# Designing a minibinder for a Deinococcus RelE/ParE toxin

The target, a type II toxin-antitoxin system RelE/ParE family toxin from Deinococcus: MPTHTIAFDPGAQADLNKLDPTTRTQIDKALVRLASNPNLGKPLKKPLAGLYSLHAARKRYRIVYDIDTASATITVLAIGARQSGKRSDPYATTRRRA

The starting minibinder, 78 residues long: MKEEELRRKVIEIIESDGTSVKYIPDEDGPMLKAYSQLSEETIEEIRRVADEAGYELYVAKIENSPYTLLYMEKKKEQ

Structure prediction before any mutation:
């Protein structure tokens, strides 16, 4: 049984490093569950169709990711809180990084 | 086997491999963060112990930080 590997794009790694310890722990829990079941998240709509989003930390955060089933790898593209700030929304961030 | 005993055994296995481990409480069972990439041999030993206790083992290897995350969930078998 292949174990899915979690990889982080550089921007997503930076997102992760900014989190407080409590939030970081909740993101870690989500990642473990995701590695075992990549379809836990929901598929995203245009313009991010083909990517997935998983809620974490009591739905205050979203993890945007891609699944490569051929290599059993989940690539995290963005981690962010839902807020109205200067487009810190993880969906907007993912579009800018694409 | 009780969750606490399982957690203790798994921690012992990880520490025997020379790796530090942090316990993270979870409502559905223990979650552990090992501070190295555990070998497949070690992971399978943990899986065997968890299976015998009625738990399913979930593992995530993190590429950019050499951690192994382990989560154990009680099986719903009849």
């Amino acid at each position: 049984m292949p174990t899915h590997t979690i990889a982080f794009d550089p921007g997503a790694q930076a997102d992760l490093n900014k989190l407080d310890p409590t939030t970081r722990t909740q993101i870690d829990k989500a990642l473990v569950r995701l590695a075992s079941n990549p379809n836990l998240g929901k598929p995203l709509k245009k313009p991010l169709a083909g990517l997935y989003s998983l809620h974490a930390a009591r739905k205050r955060y979203r993890i945007v990711y891609d699944i490569d089933t051929a290599s059993a790898t989940i690539t995290v593209l963005a981690i962010g809180a839902r807020q109205s700030g200067k487009r810190s929304d993880p969906y907007a961030t993912t579009r800018r990084r694409a | 086997m009780k969750e606490e005993e399982l957690r203790r055994k798994v921690i012992e296995i990880i520490e025997s491999d020379g790796t530090s481990v942090k316990y993270i409480p979870d409502e559905d069972g223990p979650m552990l963060k090992a501070y190295s990439q555990l070998s497949e041999e070690t992971i399978e030993e943990i899986r065997r112990v968890a299976d015998e206790a009625g738990y399913e083992l979930y593992v995530a290897k993190i590429e950019n930080s050499p951690y192994t995350l382990l989560y154990m969930e009680k099986k719903k078998e009849q």

The site includes a helical face of the target, from Arg24 to Ser36, and a strand from Thr5 to Phe8. The binder lays its sheet against the helix and pairs its backbone with target Ile6. No binder here has been made or tested: structures and binding effects alike are predictions. Each trial alters the template, meaning the best design so far.

## The acidic loop and neighbouring strands

Q: Compared with the template, does D26R improve predicted binding?

A: No, it declines sharply. Binder loop residue Asp26 forms salt bridges with target Lys29 and Arg33, whereas the variant cannot be placed reliably. Arginine probably turns attraction to this basic patch into repulsion.

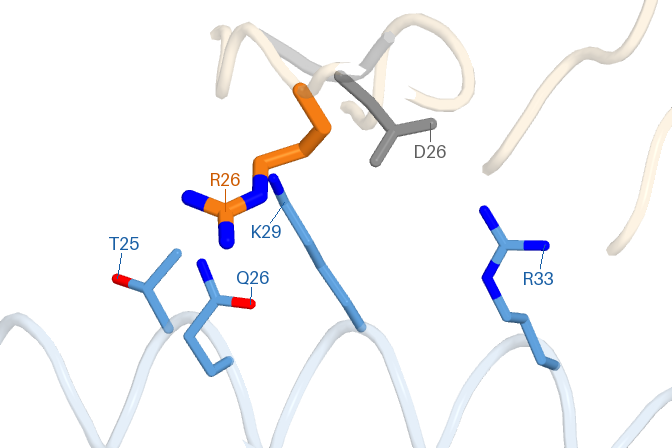
D26R laid onto the earlier design's pose near target Lys29 and Arg33, with the old side chain gray, the new one orange and target residues blue. These views use one predicted model apiece and draw its polar contacts as dashes; the text goes by what most predictions agree on, which may be fewer bonds.

Q: Is A60V+L69A a predicted improvement?

A: No, a large regression. Binder Ala60, in strand 3, and Leu69, in strand 4, both rest against target Val32, and Leu69 also meets Asp28. No dependable complex emerges. Valine may crowd the interface or alanine may leave a gap; this trial cannot separate the two.

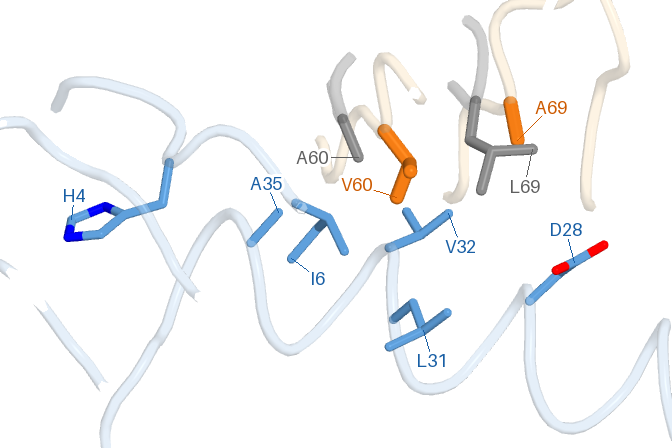
A60V+L69A with target Ile6, Asp28, Leu31 and Val32.

Q: Is I24A favourable or unfavourable for predicted binding?

A: Favourable, and it becomes the template. In binder strand 1, Ile24 lies against target Thr25, which alanine only grazes. Meanwhile binder Ile62 gains contact with target Phe8, so the smaller side chain may let the binder settle differently.

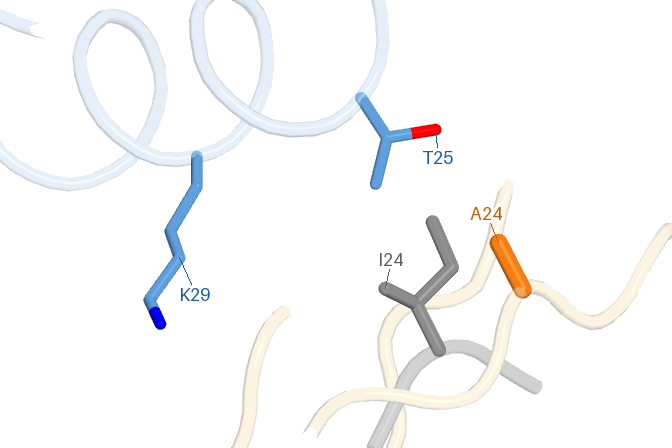
I24A beside target Thr25 and Lys29.

Q: What is the predicted effect of D28E on binding?

A: Positive, so it is kept. In the template, binder loop residue Asp28 pairs with target Lys29, and glutamate retains that salt bridge. Binder Glu63 loses contact with target Thr5. The longer acid may reach the basic patch more comfortably, but the contacts show no clear cause.

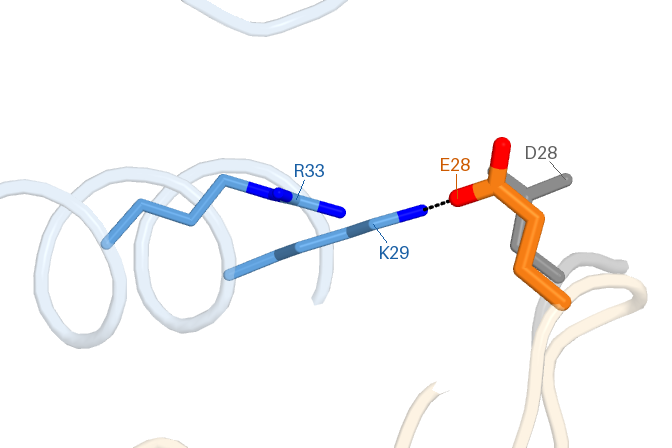
D28E near target Lys29 and Arg33.

Q: Does V59A+A60Q compromise predicted recognition of the target?

A: Yes, severely. In binder strand 3, Val59 only skims target Thr3, Val32, Ala35 and Ser36, while Ala60 sits against Val32. The variant's placement is uncertain. A long, polar glutamine plausibly suits this nonpolar spot poorly, though V59A may contribute.

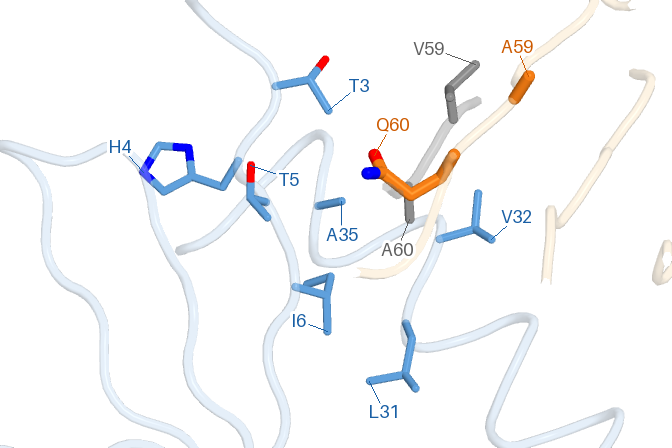
V59A+A60Q with target Thr3, Ile6, Val32 and Ala35.

## The sheet facing the target helix

Q: Does L69M+Y71K bind better than the template in the prediction?

A: No, much worse. In binder strand 4, Leu69 covers target Asp28 and Val32, and Tyr71 covers Lys29 and Val32. The variant finds no convincing arrangement. Flexible chains replace both well-defined shapes, and the new lysine may be repelled by target Lys29; neither substitution is isolated.

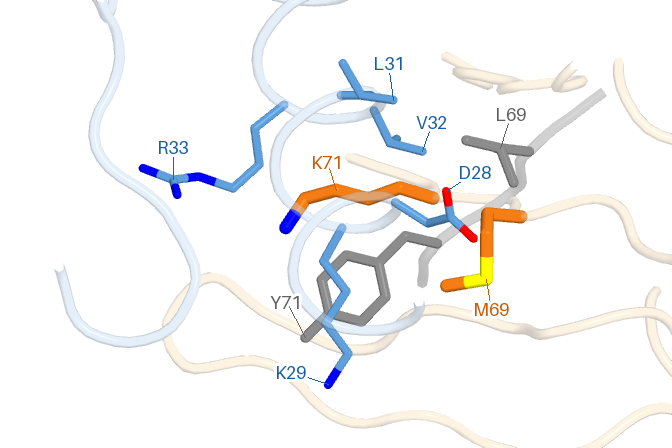
L69M+Y71K facing target Asp28, Lys29, Val32 and Arg33.

Q: Does M1S+Y58L represent an improvement in modelled binding?

A: Yes, and both substitutions are carried forward. Binder residue 1 has no lasting target contact in either form. In strand 3, Leu58 preserves tyrosine's contact with target Val32, and binder Met31 now reaches that valine too. A compact hydrophobe may fit better here, although the credit belongs to the pair.

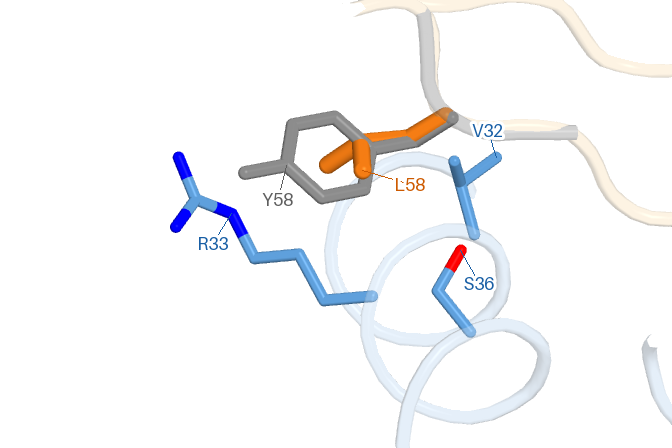
Y58L beside target Val32, Arg33 and Ser36.

Q: Is L69K expected to help or harm binding?

A: Harm it, greatly. Binder Leu69 lies against target Asp28 and Val32; with lysine, no reliable binding geometry appears. Although an acid is nearby, the cost of burying a charge and losing leucine's shape probably dominates.

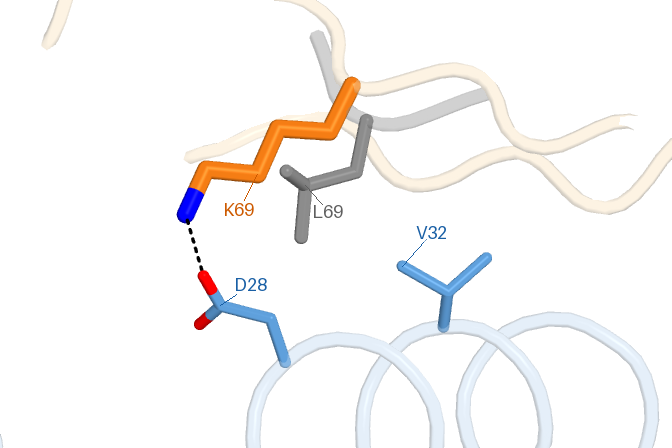
L69K near target Asp28 and Val32.

Q: What effect does D26E+L69Y have on computed binding?

A: Strongly negative. Binder Glu26 loses aspartate's packing and salt bridge with target Lys29, while Tyr69 keeps Val32 but gives up target Asp28. Binder Leu58 gains target Arg33, but binder Glu28 loses its bridge to that arginine and Met31 leaves Val32. Either larger side chain could be disturbing the fit.

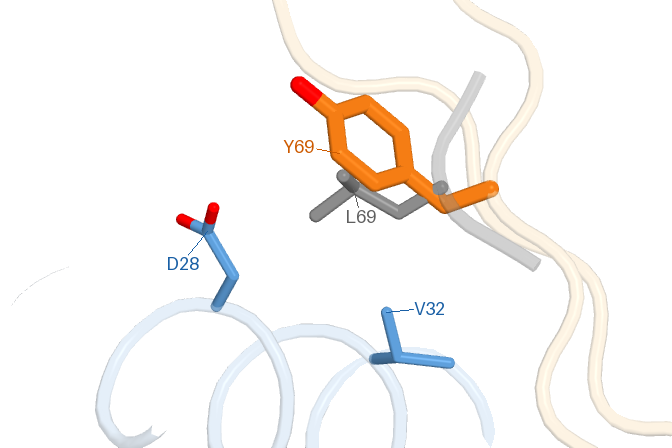
L69Y against target Asp28 and Val32.

Q: Does P30I impair modelled recognition?

A: No, recognition improves, and the template takes Ile30. Neither side chain at this binder strand 2 position steadily touches the target. Binder Tyr71 gains a hydrogen bond to target Lys29 and Leu58 shifts from Val32 to Arg33, while the binder's Glu28 and Met31 lose target Arg33 and Val32, respectively. Isoleucine suits strands better than proline does, so the benefit may be indirect.

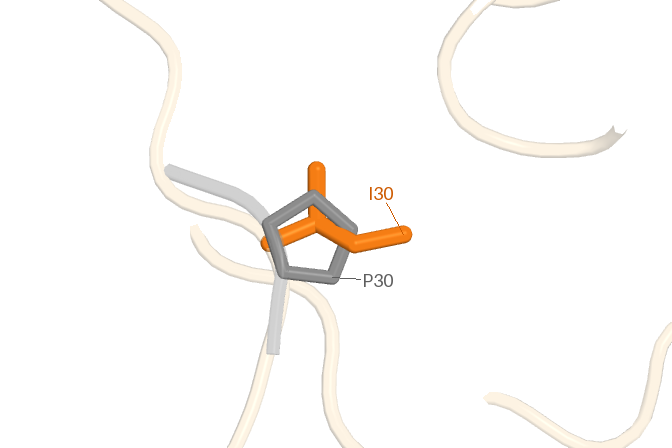
P30I, with no target residue close enough to be drawn.

Q: Relative to the template, does A60L improve predicted binding?

A: No, it falls steeply. Binder Ala60 contacts target Val32, while leucine also reaches Ile6, Leu31 and Ala35. Binder Lys33 and Leu69 gain contacts with target Asp28 and Val32, respectively. However, binder Lys61 loses its backbone hydrogen bond to target Ile6, and Ile62 loses its packing there. The bulk seems to wedge the strands apart, consistent with the results for valine and glutamine.

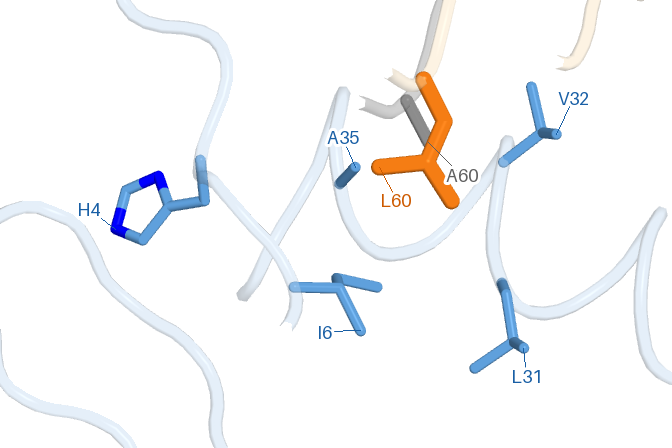
A60L among target Ile6, Leu31, Val32 and Ala35.

Q: Is K33P an improvement in expected binding?

A: No, a regression. Binder Lys33, in strand 2, sits near the like-charged target Arg24. Proline makes no steady target contact, and binder Leu69 gains packing on target Val32. Any relief from repulsion is probably outweighed by proline disrupting the strand's backbone hydrogen bonding.

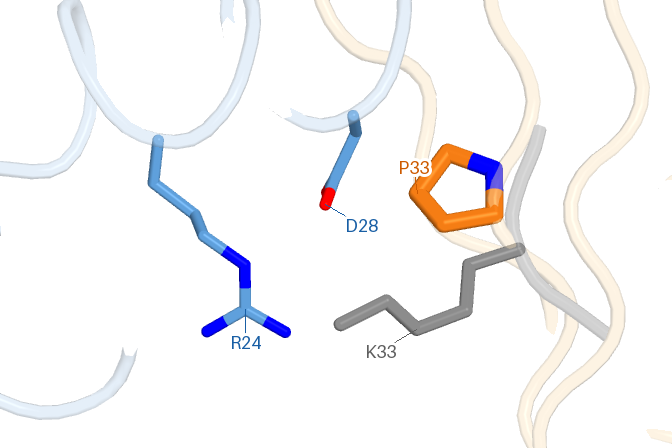
K33P near target Arg24 and Asp28.

## The loop beside the target strand

Q: Is E63L+S65P favourable or unfavourable in the prediction?

A: Favourable, and both enter the template. Binder Leu63 keeps glutamate's backbone bond to target Ile6 and contact with Ala7, and adds Thr5. Binder Asn64 gains a hydrogen bond to target Gln13, and Leu58 and Leu69 regain target Val32. Binder position 65 stays off the target, but proline may stiffen the loop. Either substitution could be responsible.

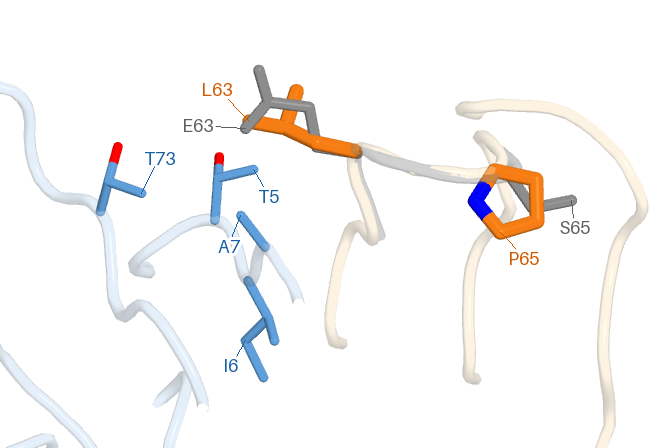
E63L+S65P alongside target Thr5, Ile6 and Ala7.

Q: How does L63D affect predicted binding?

A: Neutral, so Leu63 stays. Binder Asp63 retains the backbone bond to target Ile6 but drops the packing on Thr5 and Ala7, and binder Asn64 loses its hydrogen bonds to target Phe8 and Gln13. This suggests that the backbone at position 63 matters more than the side chain.

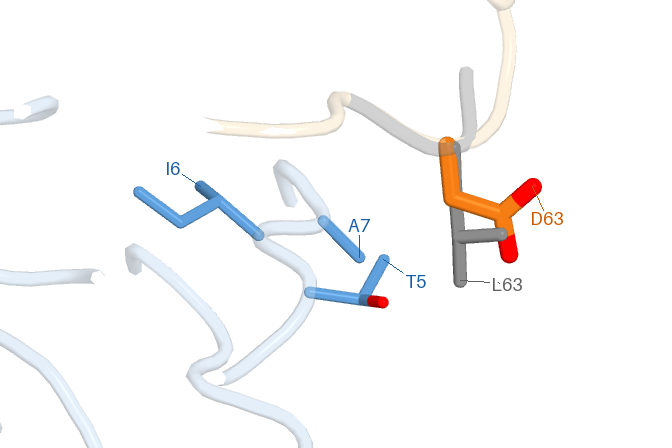
L63D alongside target Thr5, Ile6 and Ala7.

## Charges around the helix

Q: Does L69R compromise computed recognition?

A: Yes, it does. Binder Leu69 now touches target Asp28, Leu31 and Val32; arginine adds a salt bridge to Asp28 but loses Leu31. Binder Asp26 also loses its hydrogen bond to target Gln26 and its packing on Lys29. The new bridge may explain why the decline is milder than with lysine, yet it apparently cannot replace leucine's fit.

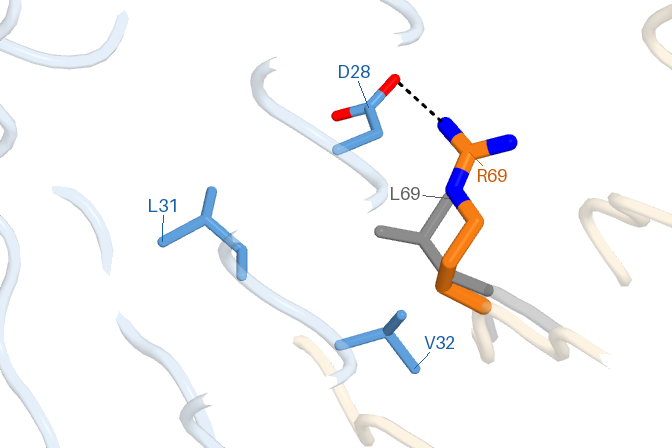
L69R facing target Asp28, Leu31 and Val32.

Q: Against the template, does E73Q improve modelled binding?

A: No, binding is on a par, and Glu73 remains. This binder strand 4 glutamate forms a salt bridge with target Arg33, which glutamine merely brushes. The bridge seems to contribute little, perhaps because water competes for both charges.

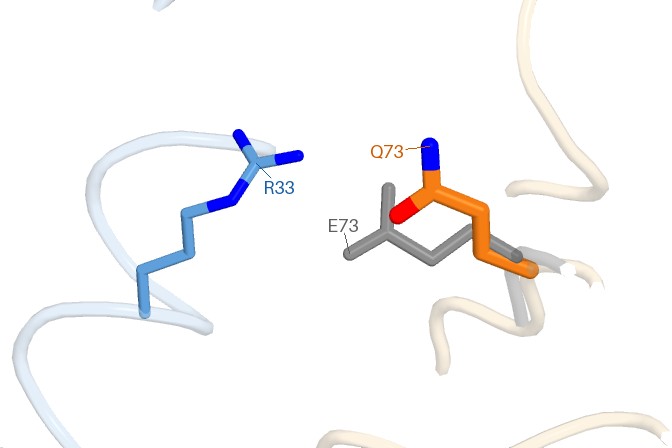
E73Q beside target Arg33.

Q: Does K33N+V59Y represent a predicted improvement?

A: No; binding is neither better nor worse, and the template stands. Binder Asn33 removes the like-charge pairing with target Arg24 and just grazes Asp28. Binder Tyr59 trades valine's faint contacts for packing on target Pro2, while binder Tyr71 loses target Val32. Gains and losses may cancel.

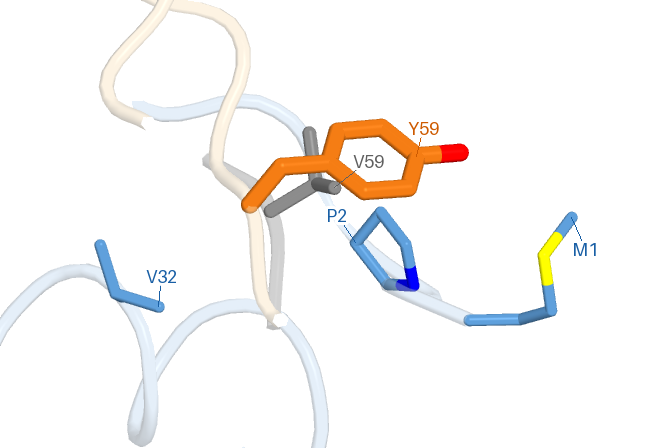
V59Y with target Met1, Pro2 and Val32.

## What this target wants

The best design carries M1S+I24A+D28E+P30I+Y58L+E63L+S65P. Its modelled interface is confident, and it is predicted to bind far better than the starting design.

Its sequence: SKEEELRRKVIEIIESDGTSVKYAPDEEGIMLKAYSQLSEETIEEIRRVADEAGYELLVAKILNPPYTLLYMEKKKEQ

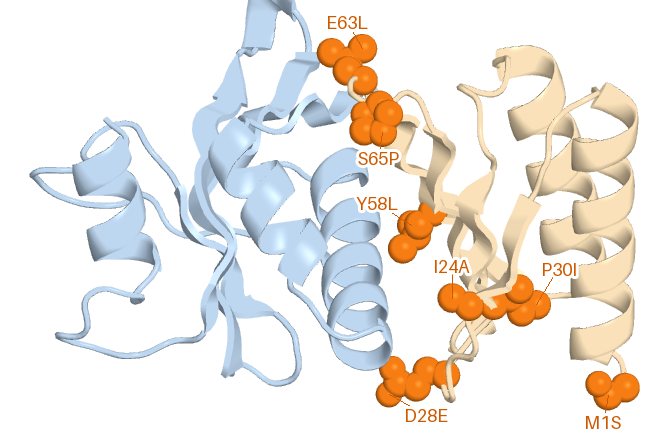
The final complex, with the target pale blue, the binder pale orange and side chains that differ from the start as orange spheres.

The predictions favor a close-fitting, largely nonpolar surface over target Val32, formed by binder Leu58, Ala60, Leu69 and Tyr71. Position 60 should stay small, and position 69 does best as leucine: every variant replacing either fares worse, though several carry a second substitution.

They also favor acids facing target Lys29, with aspartate at binder position 26 and glutamate at 28. The backbone pairing of binder residues 61 and 63 with target Ile6 is worth preserving, along with binder Ile62 against target Ile6 and Phe8. Binder positions 63 and 73 look more tolerant, while alanine is preferred to isoleucine at 24 and isoleucine to proline at 30.

The changes to avoid in the binder are positive charge at 26 or 69, proline at 33, and bulk at 60 that adds contacts at the expense of strand pairing.